Designing a minibinder for a ComGF competence protein

The surface this binder covers is part helix and part sheet. It belongs to a ComGF family competence protein from Limosilactobacillus, where a helix near the start of the chain lies beside strands from near its end. Together they offer a patch of hydrophobic side chains and accessible backbone, with charged residues around the rim. An 88-residue minibinder lays two helices across it.

The target sequence: MNLESTITWHLFLRELESVNHRFELMEVRDNWLLLYSQTTDQKYELRENHALYLTCQNKGGYMPLLDNIKNHECSFKQLDSQRVLIKVTRKDGEKASAIVKFYSPK

The starting binder: MSEEVMNQFKELVFLLIKNLAETPPDVKDPDRKEVRSSALKALEMVQVALRKGGLSPEDYEAFMKFLSENDPEAAEVLEKGWEIGKNN

Backbone model:
């Protein structure tokens, strides 16, 4: 793992846990997440298509969070009501895994 | 090293420590083992960046104290890597 990949991975994790979104975990599927933002009162999908990105269910859009993802090789595993284990593979084959903790319901 | 860059490394270290606390060294679950491996690899990169970026010995000592209080095994691994890097 090089420094650039480490930083972009950190920025991705930080964005998911950010107070700017205050995401609650709504639903976990094998290859995407449904999140509710306490700050915007909107639902967002975290999806993968060569990048991990957010899209708003009502408004759409495309907010890339992590580029250069090997297609179909990212996964999400729910650990409890707030925690998800995320695994990714970069296009160069480099793998990364982390646990993200989302916010509790208001 | 700029204050902004230093703050980024501190936030990264905090995230890594949180993940290490969730994945103790004796964990059996393969998925959690991968999380721990990713966190340890990232810590090695932080170590390299801090050494090349000119982190003061005082900041290094404070970081290592924090790490050793939360994950002594990870602190030992990182400390050994730091000693090797000093000689290179």
């Amino acid at each position: 793992m090089n420094l650039e990949s480490t930083i972009t991975w950190h920025l991705f994790l930080r964005e998911l846990e950010s107070v700017n979104h205050r995401f609650e975990l709504m639903e976990v599927r094998d290859n995407w997440l449904l999140l509710y933002s306490q700050t915007t009162d909107q639902k967002y999908e975290l999806r993968e298509n060569h990048a991990l990105y957010l899209t708003c269910q009502n408004k759409g859009g495309y907010m890339p969070l992590l580029d250069n993802i090997k297609n179909h090789e990212c996964s999400f595993k729910q650990l409890d009501s707030q925690r998800v284990l995320i695994k990714v593979t970069r296009k160069d084959g480099e793998k990364a895994s982390a646990i993200v903790k989302f916010y509790s319901p208001k | 090293m700029s204050e902004e860059v230093m703050n980024q490394f501190k936030e990264l270290v905090f995230l890594l420590i949180k993940n290490l606390a969730e994945t103790p060294p004796d964990v059996k679950d393969p998925d959690r083992k991968e999380v721990r491996s990713s966190a340890l690899k990232a810590l090695e990169m932080v170590q390299v960046a801090l050494r090349k970026g000119g982190l003061s010995p005082e900041d290094y000592e404070a970081f290592m104290k924090f790490l050793s209080e939360n994950d002594p095994e990870a602190a030992e691994v990182l400390e050994k890597g730091w000693e090797i890097g000093k000689n290179n």

Every structure and binding effect described here is a computational prediction, not a measurement. Each trial edits the parent sequence, meaning the best binder so far, and is compared with it.

Trial 1 changes Leu15 to Phe in the binder's first helix. The variant is predicted to bind much more strongly than the parent sequence. Leucine only grazes the target's His10, Arg14 and Glu17, whereas phenylalanine rests against target His10, Leu13, Glu17 and Ala98. The larger ring seems to fill the space between helix and strand, and the edit is kept.

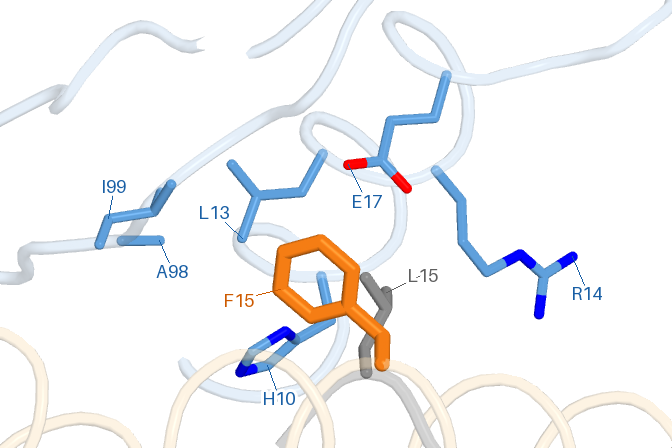
Leu15 to Phe, with the old side chain gray, the new one orange, and target residues including His10, Leu13, Glu17 and Ala98 blue. The close-ups each come from a single predicted structure, whose polar contacts are dashed; a bond that most other predictions lack is treated as absent in the text.

Trial 2 combines Gln8 to Asn, Leu12 to Thr and Phe15 to Tyr, yielding a binder predicted to grip far less firmly. In the parent sequence, all three positions face the target helix, with Gln8 near its Arg14 and Leu12 against its His10. The variant has no reliable bound structure, so contacts cannot tell us which edit matters.

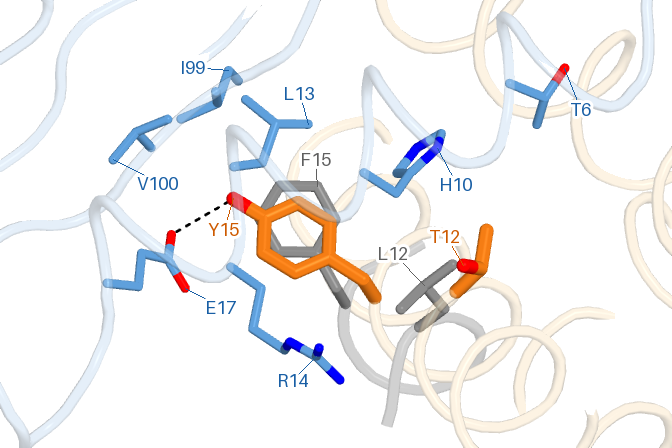
Phe15 to Tyr and Leu12 to Thr, near target His10, Leu13, Arg14 and Glu17.

Trial 3 makes Phe15 to Tyr, Asn19 to Ile and Ser38 to Ala. This variant is expected to lose a great deal of affinity. Binder Asn19 and Ser38 hydrogen bond to the target backbone at Ile99 and Ser97, respectively. Their replacement side chains cannot do so, which may contribute, though the variant's placement is uncertain.

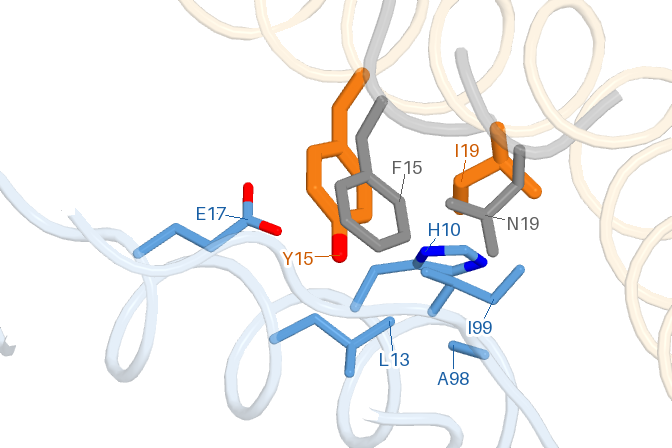
Phe15 to Tyr and Asn19 to Ile, near target Leu13, Ala98 and Ile99.

Trial 4 pairs Glu11 to His with Leu16 to Lys, and the variant is predicted to show weaker binding. Position 11 gives up a salt bridge to target Arg14, position 16 stops leaning on target His10, and the binder's Phe15 loses touch with target Ala98. Lost charge pairing and looser packing are both plausible causes.

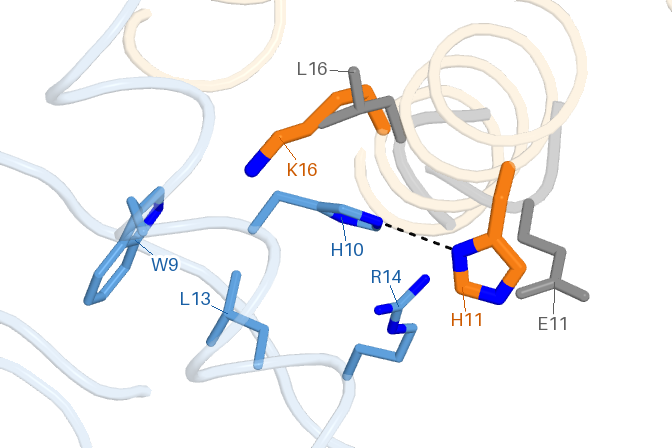
Leu16 to Lys and Glu11 to His, with target Trp9, His10, Leu13 and Arg14.

Trial 5, Lys18 to Arg with Lys41 to Glu, yields a binder modelled to grip more firmly. Arginine keeps the salt bridge to target Glu17 and adds a hydrogen bond to the backbone of target Ile99, a double role that suits its broad, donor-rich tip. On the binder's second helix, Glu41 stays against target Met1 and now hydrogen bonds to its backbone. Either edit could be responsible, and both enter the parent sequence.

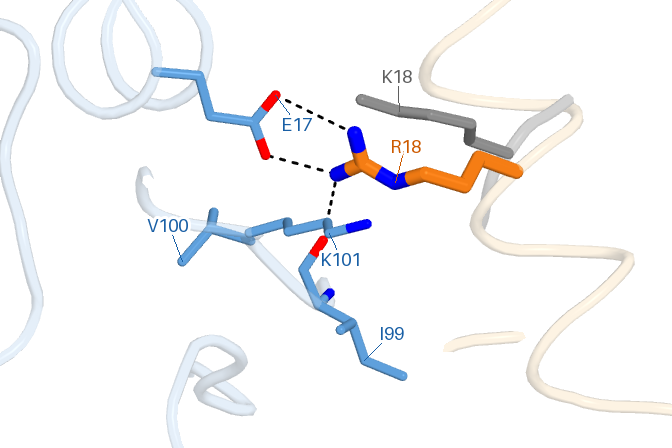
Lys18 to Arg, with target Glu17, Ile99, Val100 and Lys101.

Trial 6 changes Phe9 to Leu, and the variant is predicted to keep about the same affinity. Neither side chain makes lasting contact with the target from this spot on the first helix. The parent sequence retains Phe9.

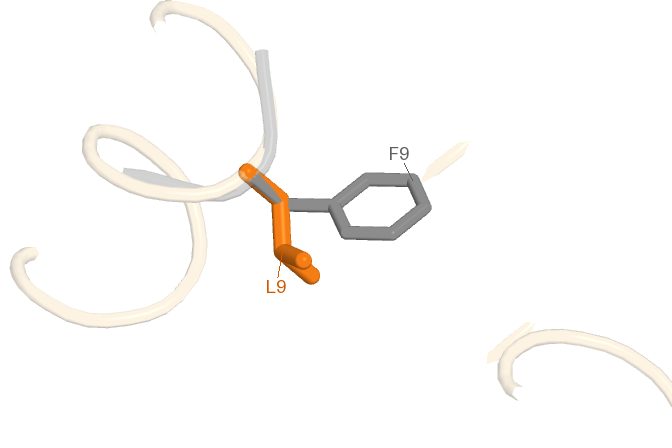
Phe9 to Leu, with no target residue near enough to draw.

Trial 7 brings together Phe15 to Tyr, Asn19 to Gln and Arg51 to Val. Binding is expected to be weaker. Tyrosine holds on to target His10 and Leu13, but not Glu17, Ala98 or Val100, all of which phenylalanine reaches in the current parent sequence. Binder Gln19 preserves the bond to target Ile99, and position 51 has no stable contact either way, so suspicion falls on the ring.

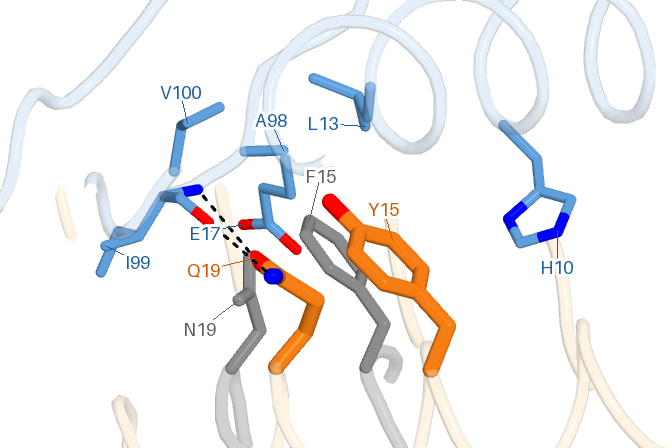
Phe15 to Tyr and Asn19 to Gln, near target His10, Leu13, Ala98 and Ile99.

Trial 8, Phe15 to Tyr with Val35 to Lys, gives a binder with a far looser predicted grip. Valine sits on the target's strands, among Leu85, Ser97, Ala98 and Ile99. A long, charged side chain may fit poorly there, but no dependable structure emerges to separate the two edits.

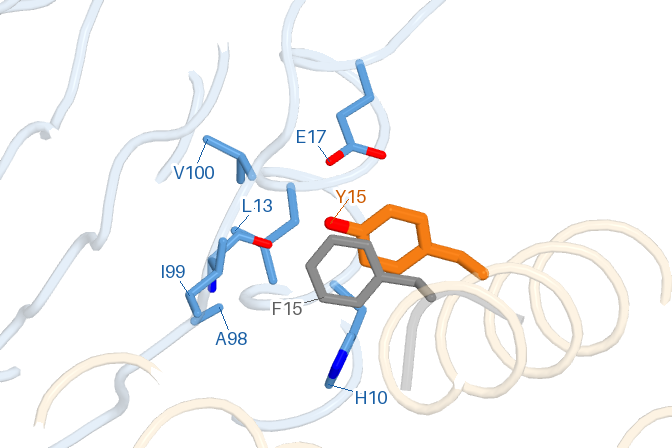
Phe15 to Tyr, with the variant overlaid on the parent sequence's pose, near target His10, Leu13 and Ala98.

Trial 9 makes Arg18 to Asn and Asn19 to Tyr. Computed affinity drops sharply. Both original residues bond to the backbone of target Ile99, and arginine also pairs with target Glu17. Removing that charge and adding bulk next door could disrupt the arrangement, although the variant cannot be placed with confidence.

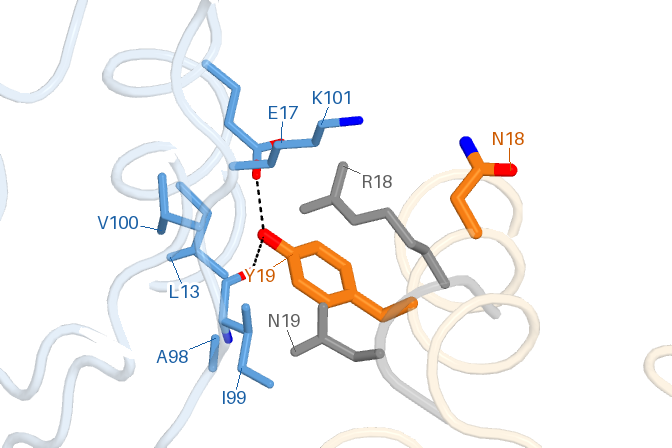
Asn19 to Tyr and Arg18 to Asn, near target Glu17, Ala98 and Ile99.

Trial 10 returns Phe15 to Leu and Arg18 to Lys, and the variant is predicted to bind much more weakly. Leucine settles against target Arg14 instead of spanning helix and strand. Lysine keeps the salt bridge to target Glu17 but lacks the bond to target Ile99. Added packing elsewhere apparently fails to compensate.

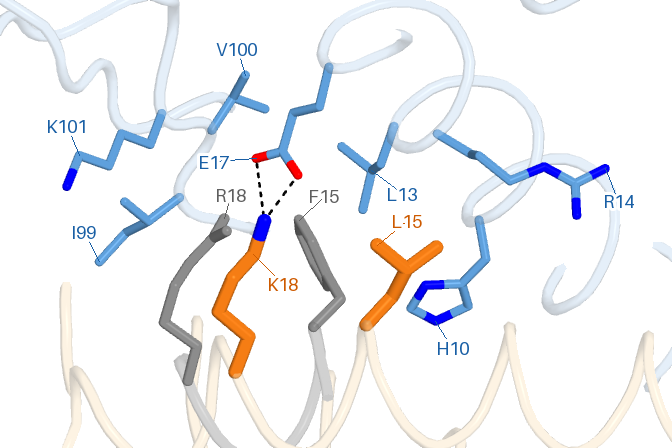
Phe15 to Leu and Arg18 to Lys, near target Arg14, Glu17 and Ile99.

Trial 11, Phe15 to Asn with Leu16 to Ala, yields a binder expected to hold on far less firmly. Asparagine merely brushes target His10 and Glu17, while alanine loses leucine's contact with His10. Shrinking these neighbors probably leaves the middle of the interface underfilled.

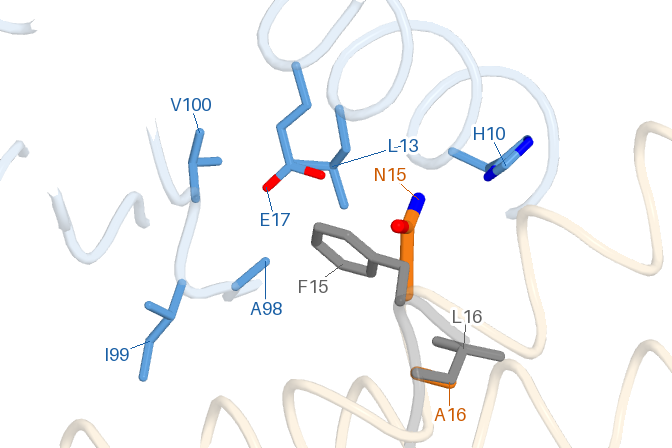
Phe15 to Asn and Leu16 to Ala, near target His10, Leu13 and Glu17.

Trial 12 pairs Phe15 to Tyr with Met45 to Leu. The variant is predicted to lose much of its affinity. Tyrosine hydrogen bonds to target Glu17 but leaves the target's hydrophobic Leu13, Ala98 and Val100. Position 45 shifts from target Asn2, Leu3 and Thr6 to Met1 and Asn2. Either rearrangement might be costly.

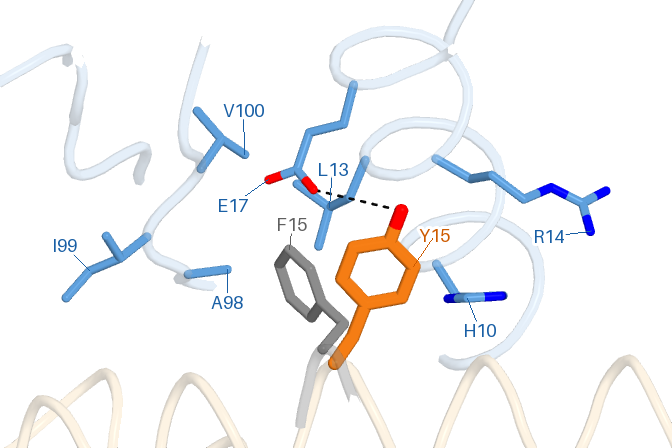
Phe15 to Tyr, near target His10, Arg14 and Glu17.

Trial 13 changes Phe15 to Tyr alone. The variant is expected to bind far more weakly than the parent sequence. The ring still meets target Leu13 and Ala98 and gains a hydrogen bond to the Ile99 backbone, but it leaves His10, Glu17 and Val100. Binder Leu16 also comes off target His10. Accommodating the hydroxyl seems to disturb the packing. That could account for the earlier tyrosine variants, though the contacts do not explain the milder loss in trial 7.

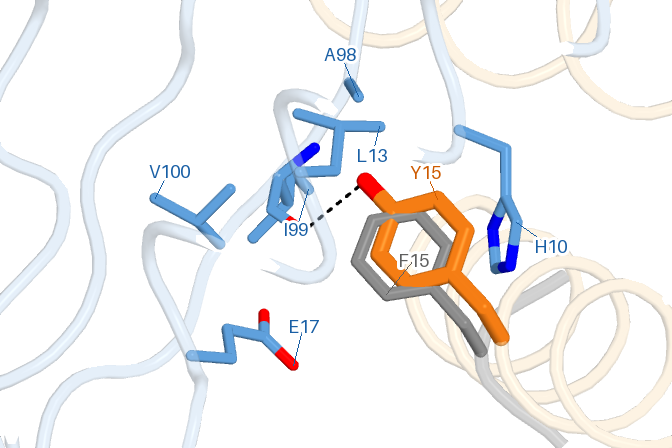
Phe15 to Tyr, near target His10, Leu13, Ala98 and Ile99.

Trial 14 combines Glu11 to Asp, Phe15 to Tyr and Glu34 to Lys, giving a much weaker modelled grip. Binder Glu34 forms a salt bridge with target Lys87, so reversing its charge could bring repulsion. There is no trustworthy structure to check, and tyrosine alone could explain the result.

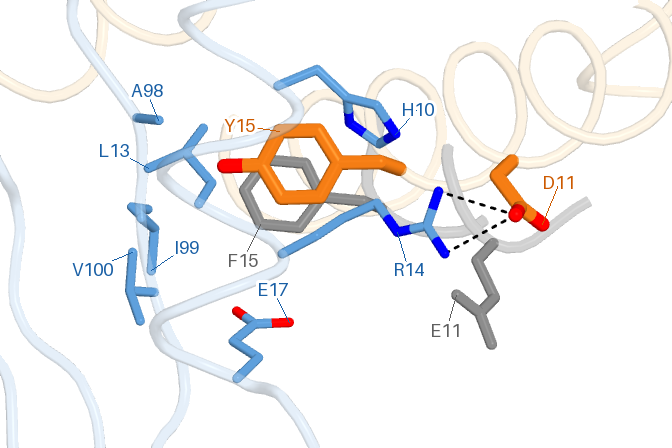
Phe15 to Tyr and Glu11 to Asp, near target His10, Arg14 and Glu17.

Trial 15 makes only Glu11 to Asp, and affinity is expected to stay about level. Glutamate makes only glancing contact with target Arg14 in this parent sequence, while aspartate forms a salt bridge. Competition from water may leave that pairing worth little. The edit is not kept.

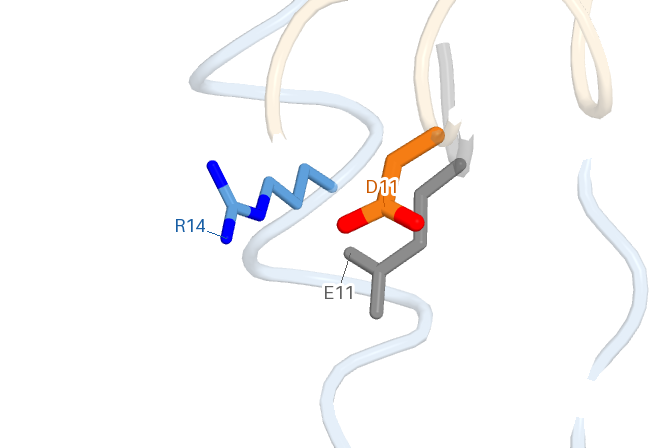
Glu11 to Asp, beside target Arg14.

Trial 16 makes Phe9 to Leu, Leu12 to Thr and Ala42 to Gln. The variant is predicted to show much stronger binding. Where alanine scarcely reaches the target, glutamine lies against its Met1 and Thr6 and hydrogen bonds to its His10. Leucine now meets target Ile7, threonine maintains contact with target His10, and the backbone of binder Gln8 bonds to target Arg14. Meanwhile, binder Ser38 releases target Ser97, and binder Phe15 leaves target Glu17. Fuller coverage of the target helix may outweigh those losses, but no single edit can take the credit. All three are kept.

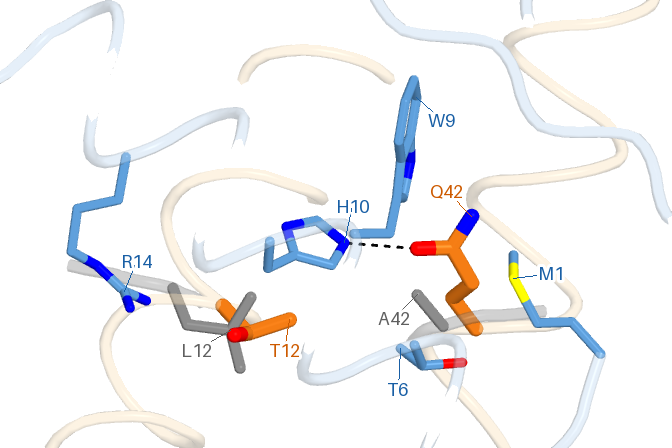
Ala42 to Gln and Leu12 to Thr, near target Met1, Thr6, His10 and Arg14.

Trial 17 combines Phe15 to Ile, Glu34 to Leu and Val35 to Met, yielding a binder predicted to grip far less firmly. The edits remove the aromatic ring, erase the charge facing target Lys87 and lengthen a side chain seated on the target's strands. Any of these could hurt, and the bound structure is too uncertain to say which.

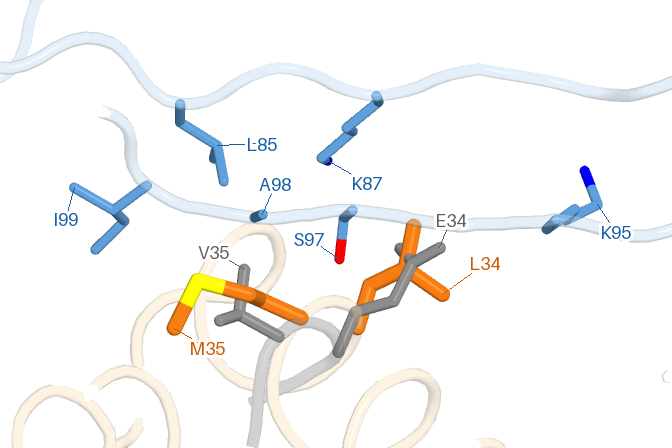
Val35 to Met and Glu34 to Leu, near target Leu85, Lys87, Ser97 and Ile99.

The best design overall comes from trial 16 and is predicted to bind far more strongly than the starting binder. It carries Phe9 to Leu, Leu12 to Thr, Leu15 to Phe, Lys18 to Arg, Lys41 to Glu and Ala42 to Gln.

Its sequence: MSEEVMNQLKETVFFLIRNLAETPPDVKDPDRKEVRSSALEQLEMVQVALRKGGLSPEDYEAFMKFLSENDPEAAEVLEKGWEIGKNN

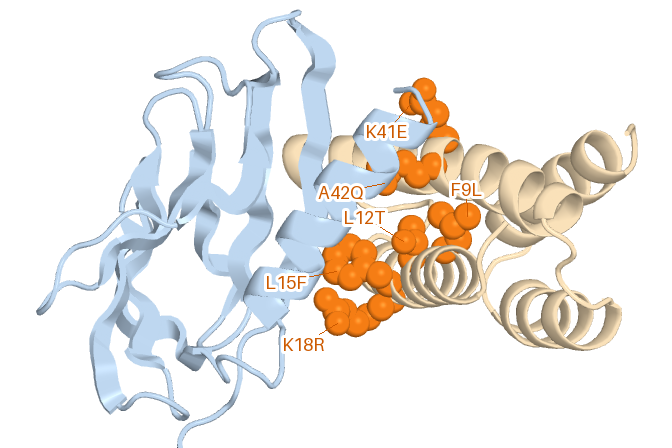
The final complex, with the target pale blue, the binder pale orange and side chains that differ from the start as orange spheres.

The predictions most clearly favor phenylalanine at binder position 15, bridging the target's His10 and Leu13 to its Ala98. Nearby, they favor leucine at 16 against target His10, with hydrogen bond donors at 18 and 19 for the backbone of target Ile99. Arginine at 18 also pairs with target Glu17. Toward the start of the target chain, the preferred binder has Leu9, Thr12, Glu41 and Gln42, whose benefit appears only in combinations, alongside the hydrophobic Met45 and Ala49.

Over the strands, it keeps a compact valine at 35 and acidic residues at 22, 29, 31 and 34 facing the target's Lys77, Arg83 and Lys87, though none of these is tested alone. The predictions argue against tyrosine or leucine at 15 and, less directly, against other small residues there, lysine at 16 or 35, and giving up the bonds to the target's backbone. They favor new polar contacts only while the central ring stays seated between helix and strand.